# Varying an antibody against a RelE/ParE family toxin

The target is a RelE/ParE family toxin from a type II toxin-antitoxin system in Bacteroidota. The site covers the end of a helix, the loop after it, the N-terminus and neighbouring residues.

Target sequence: MSFEVIALRPFQRDLKRLLKKYPSLKKDVATLGAVLERDPFIGKSLGKDCYKVRLSITSKGRGKSGGGRVITHVHVAGDTVHLLALYDKAERDTLSDKELEQLLSWIPA

Starting antibody Fv: VH: QVQLQQWGAGLLKPSETLSLTCAVYGGSISGYINSWIRQPPGKGLEWIGEIQRDLSILYNPSLKSRVTMSVDTSKNQFSLKVSSVTAADTAVYFCARIESARTGTMVWGKGTTVTVSS VL: QSVLTQPPSASGTPGQRVSISCSGSSSNIQGLNVWWYQQLPGTAPKLLIFLNNQRPSGVPDRFSGSKSGTSASLAISGLRSEDEADYYCAAGYLNDGYVVFGTGTKVTVL

Predicted starting complex, target first:
Amino acid sequence: MSFEVIALRPFQRDLKRLLKKYPSLKKDVATLGAVLERDPFIGKSLGKDCYKVRLSITSKGRGKSGGGRVITHVHVAGDTVHLLALYDKAERDTLSDKELEQLLSWIPA
Amino acid sequence: QVQLQQWGAGLLKPSETLSLTCAVYGGSISGYINSWIRQPPGKGLEWIGEIQRDLSILYNPSLKSRVTMSVDTSKNQFSLKVSSVTAADTAVYFCARIESARTGTMVWGKGTTVTVSS
Amino acid sequence: QSVLTQPPSASGTPGQRVSISCSGSSSNIQGLNVWWYQQLPGTAPKLLIFLNNQRPSGVPDRFSGSKSGTSASLAISGLRSEDEADYYCAAGYLNDGYVVFGTGTKVTVL
Repeated sequence: MSFEVIALRPFQRDLKRLLKKYPSLKKDVATLGAVLERDPFIGKSLGKDCYKVRLSITSKGRGKSGGGRVITHVHVAGDTVHLLALYDKAERDTLSDKELEQLLSWIPA
Repeated sequence: QVQLQQWGAGLLKPSETLSLTCAVYGGSISGYINSWIRQPPGKGLEWIGEIQRDLSILYNPSLKSRVTMSVDTSKNQFSLKVSSVTAADTAVYFCARIESARTGTMVWGKGTTVTVSS
Repeated sequence: QSVLTQPPSASGTPGQRVSISCSGSSSNIQGLNVWWYQQLPGTAPKLLIFLNNQRPSGVPDRFSGSKSGTSASLAISGLRSEDEADYYCAAGYLNDGYVVFGTGTKVTVL
């Protein structure tokens, strides 16, 4: 069984907000989802089974490596990757430990 | 244990359409990643595309204009078509499946040799 | 488009260690995990290493993988005559989601 990729509510809110600036994001996120189904452990580890993954924002105009980040959580026992947060790198660098813990509360038991 | 069985026409003339089928036994196509890979004689492996868990399809961009993949869930089969073939499409074509990304379990078809005559 | 470059050949005598490099870029190996395949003559490829350094069940522990920066490596310790095969690395392409195989390495056991 490959990994299922599930966008949690906080991620969906981030995506809705950023789509106003970057129309390509729906397709860009879908492409990352396909990669994560094959390769769920990509990105820089943040601890707590969470990762910071680069996202290319095609409509941002800085090439395919431009400007986005996705925070993921990998639930190995359930073969699931949760998408927790999405942000523009230009506006922030990373999440605090407190922010990460709040996002983790959205993962179903 | 999941097994893949593949078949299709092995000899084509230029401009014809290559058509290959892969049947999955002992497991479902949906919920898994199933793919096509080819290997020209004496050369390396080339990924053609894959069918995702939700049955959406991702293609190698260099081949996308000529390649169509499809799924028949009622027959538990997935297929590859390559239009307007040339000698460059001569290869062994494999279907493959990721059974588990967590344990690294894959299943491969035995391959189908396709030759495009000159 | 990025290519995963491998040496075309490598060789060793029985019992030796052979290493195969796989050179990529920040768009693939640095950001994504590496897979390795063994292909014996006349057969389909077999997954040998996944997640850079993990072995599927049934793969001997004399096969090992590593990744550093934009490069990956497969090592075969205790080389045996049945290890004579072609070896391919593979990685996803982060920005477009497609998979790229390495150029392949023929391992010869002398």

Numbering runs sequentially along each chain. All structures and binding outcomes here are computed predictions, and none comes from an experiment. Each mutant is made from the running best and compared with it.

## Heavy S100G

Q: How does heavy S100G affect recognition of the target?

A: Predicted recognition suffers. Neither version of this CDR-H3 can be placed reliably on the toxin, so contacts offer no explanation. The start remains the running best.

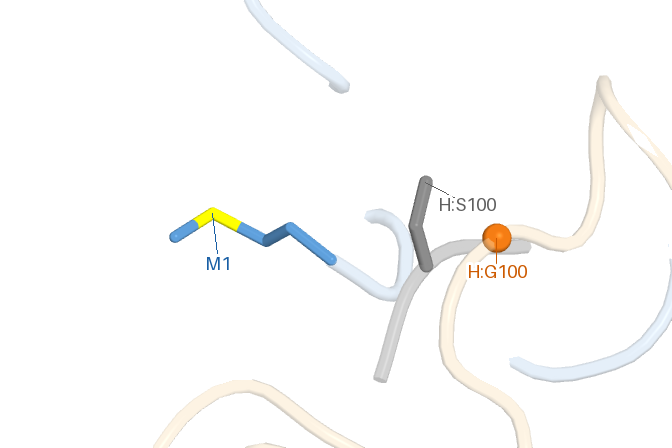
Heavy S100G beside target Met1, with the old side chain gray, the new one orange and target residues blue. Throughout, dashed lines are the polar contacts of just the one model drawn; a bond that most other predictions lack is treated as absent in the text.

## Light L32T

Q: Suppose light L32T is introduced. What happens to binding?

A: It is predicted to improve, and the replacement is kept. The antibody now has a credible pose, though this CDR-L1 threonine only grazes target Asp39 and Ile42, leaving the cause unclear.

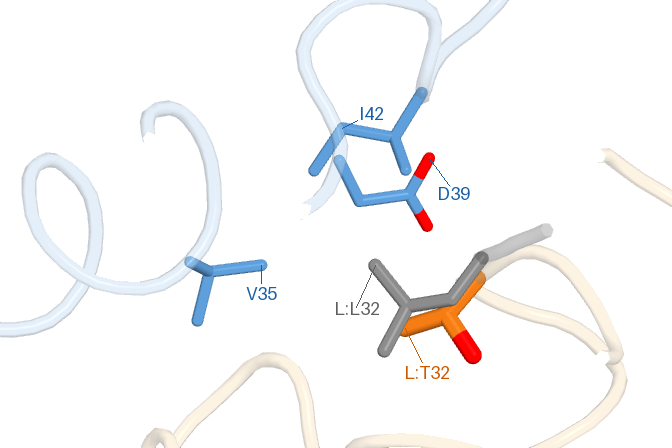
Light L32T with target Val35, Asp39 and Ile42.

## Light L51R

Q: What is the expected outcome of light L51R?

A: Much better predicted binding, making this the running best. Both side chains rest against target Phe41 from CDR-L2, but contacts shift elsewhere. Heavy Ala101 meets target Pro40, light Asn33 meets target Ile42, and light Asn95 hydrogen-bonds to target Ser56, while CDR-H1 loses contacts with target Ser2 and Glu37. The benefit may come from this wider resettling.

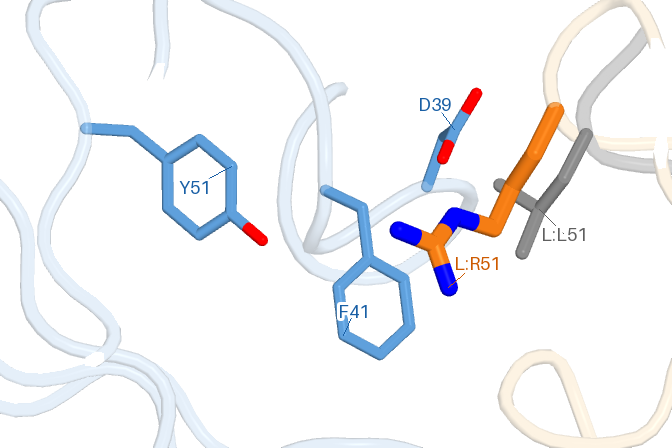
Light L51R with target Asp39, Phe41 and Tyr51.

## Light Q30G/Y93D

Q: Should light Q30G/Y93D leave binding intact, or change it?

A: The prediction changes for the better, and both replacements carry forward. Before and after, position 30 in CDR-L1 hardly reaches target Arg54, and position 93 in CDR-L3 only brushes target Val35. These contacts do not explain the gain, and neither replacement can be credited alone.

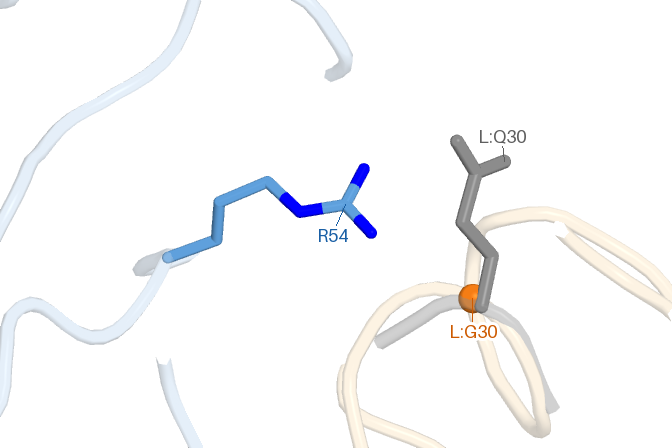
Light Q30G with target Arg54.

## Light N33W/R51M

Q: Is binding preserved, improved or reduced after light N33W/R51M?

A: Greatly reduced in the model, so the pair is dropped. Light Asn33 in CDR-L1 hydrogen-bonds to target Asp39 and the Phe41 backbone. Tryptophan packs along that loop and bonds to Asp39 through its own backbone, but loses the Phe41 bond. Light Met51 still contacts target Phe41. Either replacement could be responsible.

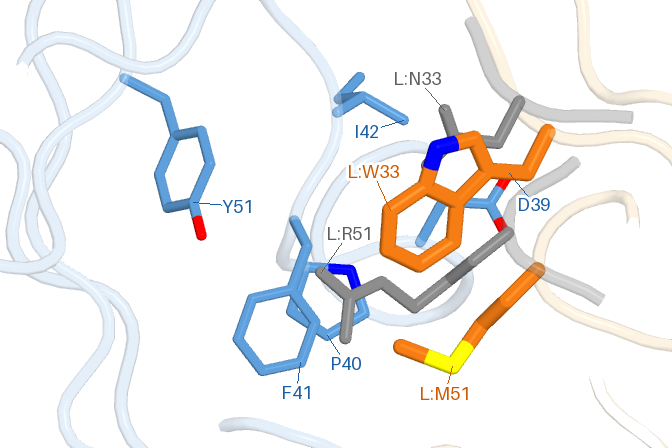
Light N33W/R51M with target Asp39, Pro40, Phe41, Ile42 and Tyr51.

## Heavy S100Y/light G97T

Q: What would you expect from heavy S100Y/light G97T?

A: Expect much weaker binding, so the running best stands. Heavy position 100 stays marginal to target Met1. Light Thr97 keeps the backbone bond to target Arg38 and adds packing against Thr31. However, heavy Arg53 loses its bond to target Ser2, and some packing on target Asp39 and Pro40 disappears, suggesting that added bulk displaces neighbours.

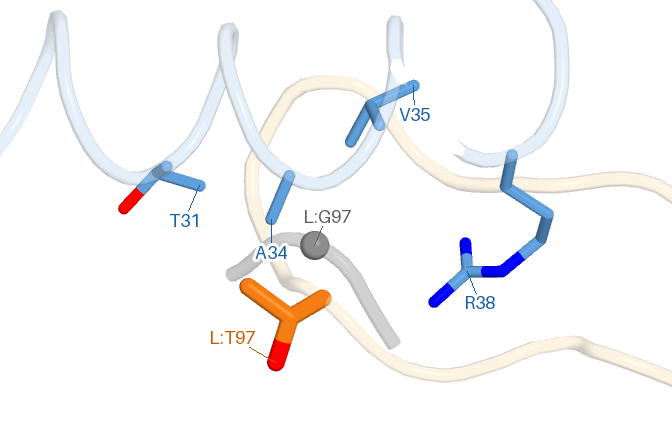
Light G97T with target Thr31, Ala34, Val35 and Arg38.

## Heavy R102V/light Y98A

Q: What does heavy R102V/light Y98A do to recognition?

A: Predicted recognition improves, and both replacements are kept. In CDR-H3, valine retains arginine's contacts with target Phe3 and Val76 and adds Phe41, plausibly suiting this hydrophobic patch better. Light position 98 still only skims target Arg38. Heavy Gln52 gains a bond to the target Ala34 backbone, while heavy Ala101 leaves target Pro40. The two replacements' contributions cannot be separated.

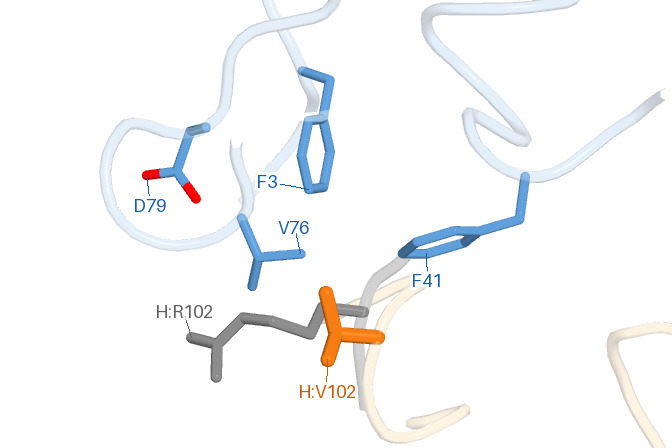
Heavy R102V with target Phe3, Phe41, Val76 and Asp79.

## Light L94F/V99L

Q: Suppose CDR-L3 receives light L94F/V99L. How does binding respond?

A: It is predicted to weaken, and neither is kept. Phenylalanine extends leucine's contact with target Arg54 to Leu55 and Ser56, while light position 99 stays against target Arg38. Light Trp35, however, loses its hydrogen bond to target Asp39, which may outweigh the added contacts.

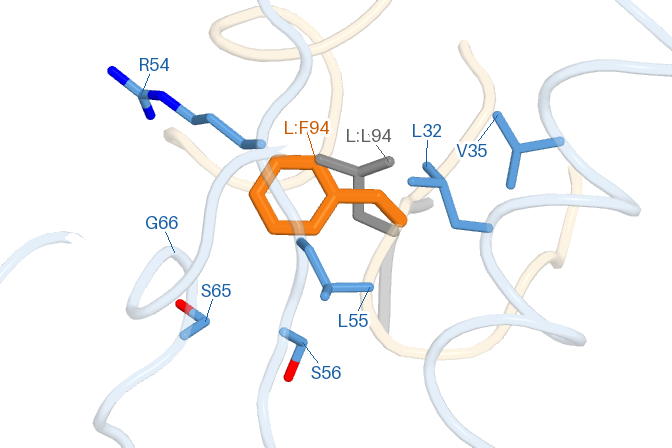
Light L94F with target residues including Arg54, Leu55 and Ser56.

## Light L94Y/A98Q

Q: What outcome is expected for light L94Y/A98Q?

A: Predicted binding is about the same, so the running best stays. Tyrosine keeps the contact with target Arg54 and adds Leu55, while glutamine, like alanine, scarcely reaches target Arg38. Again, a ring at light position 94 brings no evident benefit.

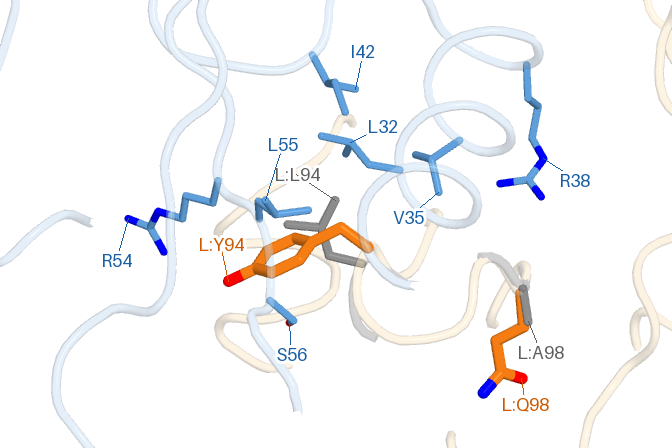
Light L94Y/A98Q with target residues including Arg38, Arg54 and Leu55.

## Light D96Q

Q: Should light D96Q change binding or leave it intact?

A: Predicted binding stays intact, and the replacement is not adopted. Both side chains sit at the fringe of target Thr31, so the charge at this CDR-L3 position seems to matter little.

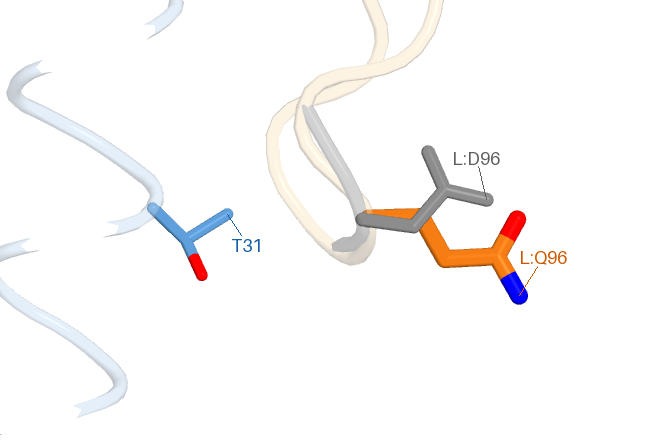
Light D96Q with target Thr31.

## Heavy I33N/light G92E

Q: Does heavy I33N/light G92E preserve, improve or reduce binding?

A: Modelled binding is preserved, and the running best holds. In CDR-H1, asparagine trades packing on target Ser2 and Arg38 for hydrogen bonds to Ser2 and Glu37. Light Glu92 forms a salt bridge with target Arg38, which glycine hardly touches. Perhaps offsetting this, heavy Gln52 and light Trp35 lose their bonds to target Ala34 and Asp39, respectively.

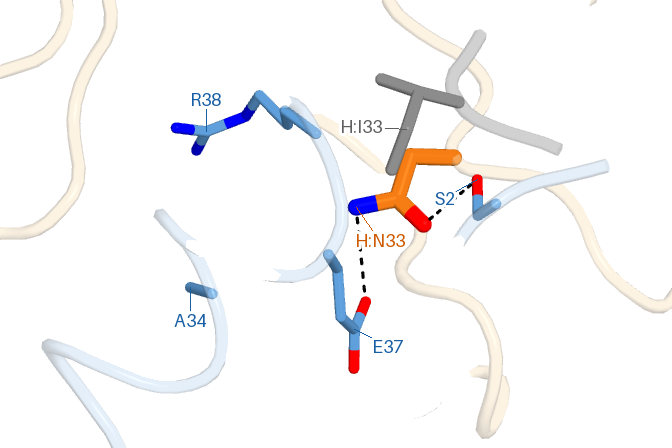
Heavy I33N with target Ser2, Ala34, Glu37 and Arg38.

## Light R51W

Q: What would you expect if light R51W were applied?

A: Expect far weaker binding, so arginine stays. Tryptophan still meets target Phe41, adding packing on Pro40 and a hydrogen bond to Asp39. Yet heavy-chain contacts rearrange, with heavy Gln52 leaving target Ala34 and heavy Arg53 losing packing on target Ser2. The large ring may shift how the antibody sits.

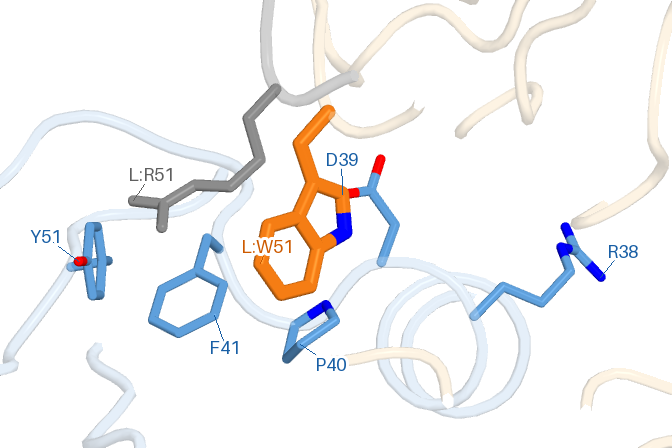
Light R51W with target Arg38, Asp39, Pro40, Phe41 and Tyr51.

## Heavy E50W/light G97D

Q: How does recognition respond to heavy E50W/light G97D?

A: Predicted recognition suffers badly, and the mutant is set aside. Both original residues hold target Arg38, heavy Glu50 by a salt bridge and light Gly97 by a backbone hydrogen bond. The mutant has no reliable pose. Removing the bridging glutamate or crowding the glycine's spot could each contribute.

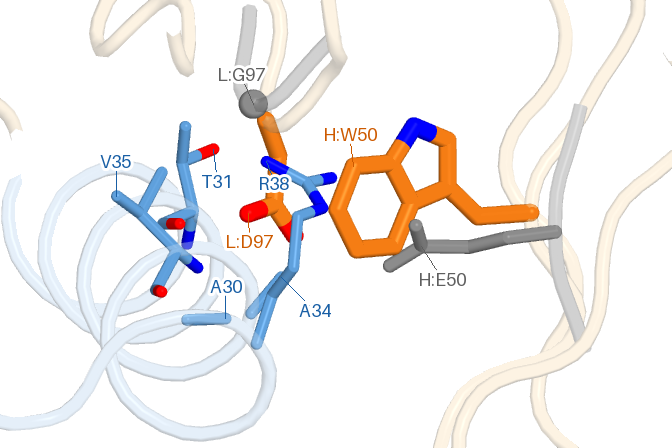
Heavy E50W/light G97D laid onto the earlier design's pose, with target Ala30, Thr31, Ala34, Val35 and Arg38.

## Heavy R53Y/E99L

Q: Suppose heavy R53Y/E99L is made. What becomes of binding?

A: It is expected to weaken, so neither carries forward. Heavy Arg53 in CDR-H2 bonds to the target Ser2 backbone and lies along Ser2, Phe3 and Glu4. Tyrosine keeps only Glu4 and engages target Glu37, which heavy Asp54 now approaches, possibly causing repulsion. Heavy position 99 keeps its backbone bond to target Met1.

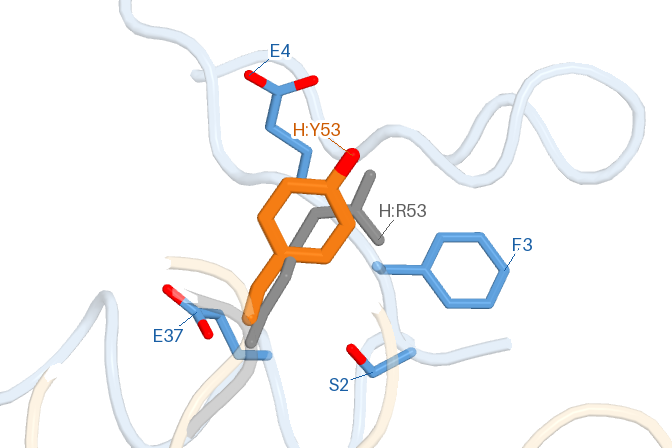
Heavy R53Y with target Ser2, Phe3, Glu4 and Glu37.

## Heavy G31L/Y32N

Q: What is the expected result of heavy G31L/Y32N?

A: Essentially unchanged predicted binding, and the running best remains. In CDR-H1, leucine takes over tyrosine's packing on target Met1 and retains glycine's backbone bond to target Ser2. Asparagine makes little contact, so gains and losses may cancel.

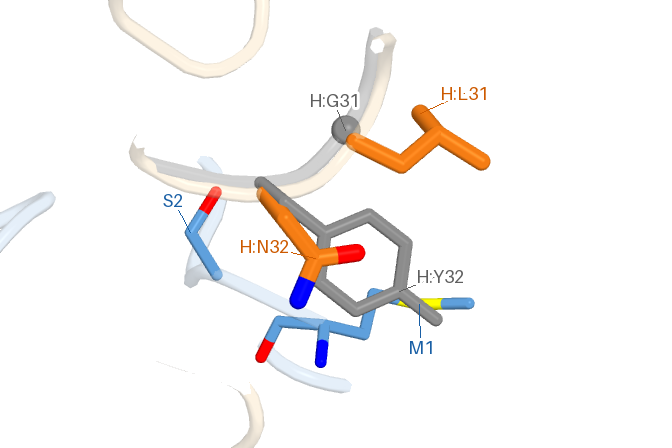
Heavy G31L/Y32N with target Met1 and Ser2.

## Light S27R

Q: Should light S27R leave binding as it is, or alter it?

A: Computed binding stays about the same, and serine is retained. Neither residue makes a lasting target contact from this CDR-L1 position.

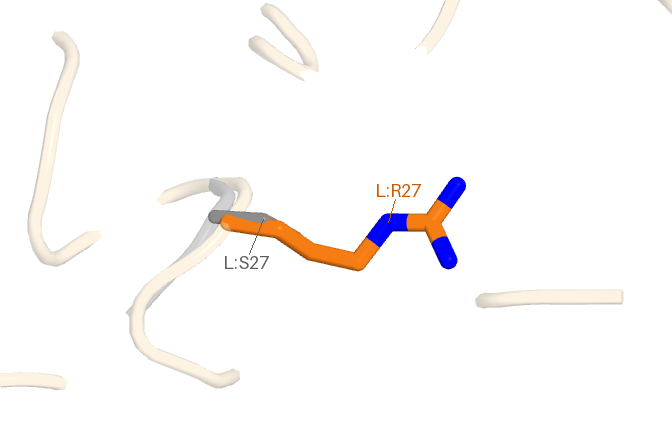
Light S27R, with no target residue near enough to draw.

## The overall best design

The best design combines heavy R102V with light Q30G/L32T/L51R/Y93D/Y98A, and its predicted binding is far better than the start's.

Final sequence: VH: QVQLQQWGAGLLKPSETLSLTCAVYGGSISGYINSWIRQPPGKGLEWIGEIQRDLSILYNPSLKSRVTMSVDTSKNQFSLKVSSVTAADTAVYFCARIESAVTGTMVWGKGTTVTVSS VL: QSVLTQPPSASGTPGQRVSISCSGSSSNIGGTNVWWYQQLPGTAPKLLIFRNNQRPSGVPDRFSGSKSGTSASLAISGLRSEDEADYYCAAGDLNDGAVVFGTGTKVTVL

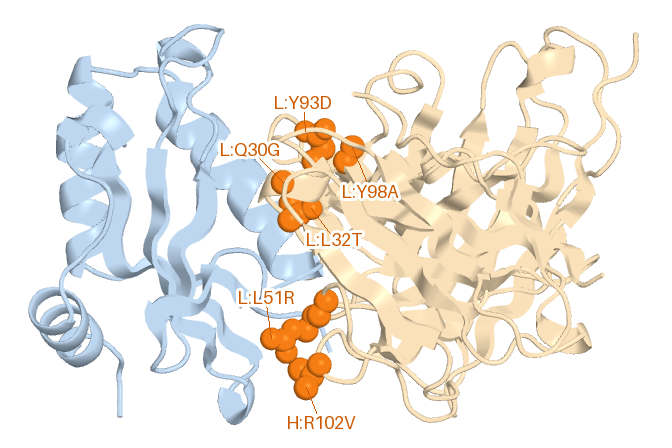
The final complex, with the target pale blue, the antibody pale orange and side chains that differ from the start as orange spheres.

## What this target wants from a binder

The predictions favor polar partners for target Arg38 and Asp39. Arg38 is held by acidic heavy Glu50 and the backbone of light Gly97, flanked by heavy Ile33 and light Val99. Asp39 takes hydrogen bonds from light Asn33 and Trp35.

Nearby, they favor arginine over leucine or tryptophan at light position 51, against target Phe41, and threonine over leucine at light position 32, against target Ile42. A compact hydrophobic residue at heavy position 102 appears to suit target Phe3, Phe41 and Val76, though it is tested only in a pair.

At the edges, heavy Arg53 and the backbones of heavy Gly31 and Glu99 hold the target's N-terminus, while light Leu94 and Asn95 meet target Arg54 and Ser56.

The predictions argue against adding bulky aromatics. Every mutant that introduces one is level or worse, although only light R51W isolates the effect. Extra contacts seem to offer little here when they cost existing hydrogen bonds.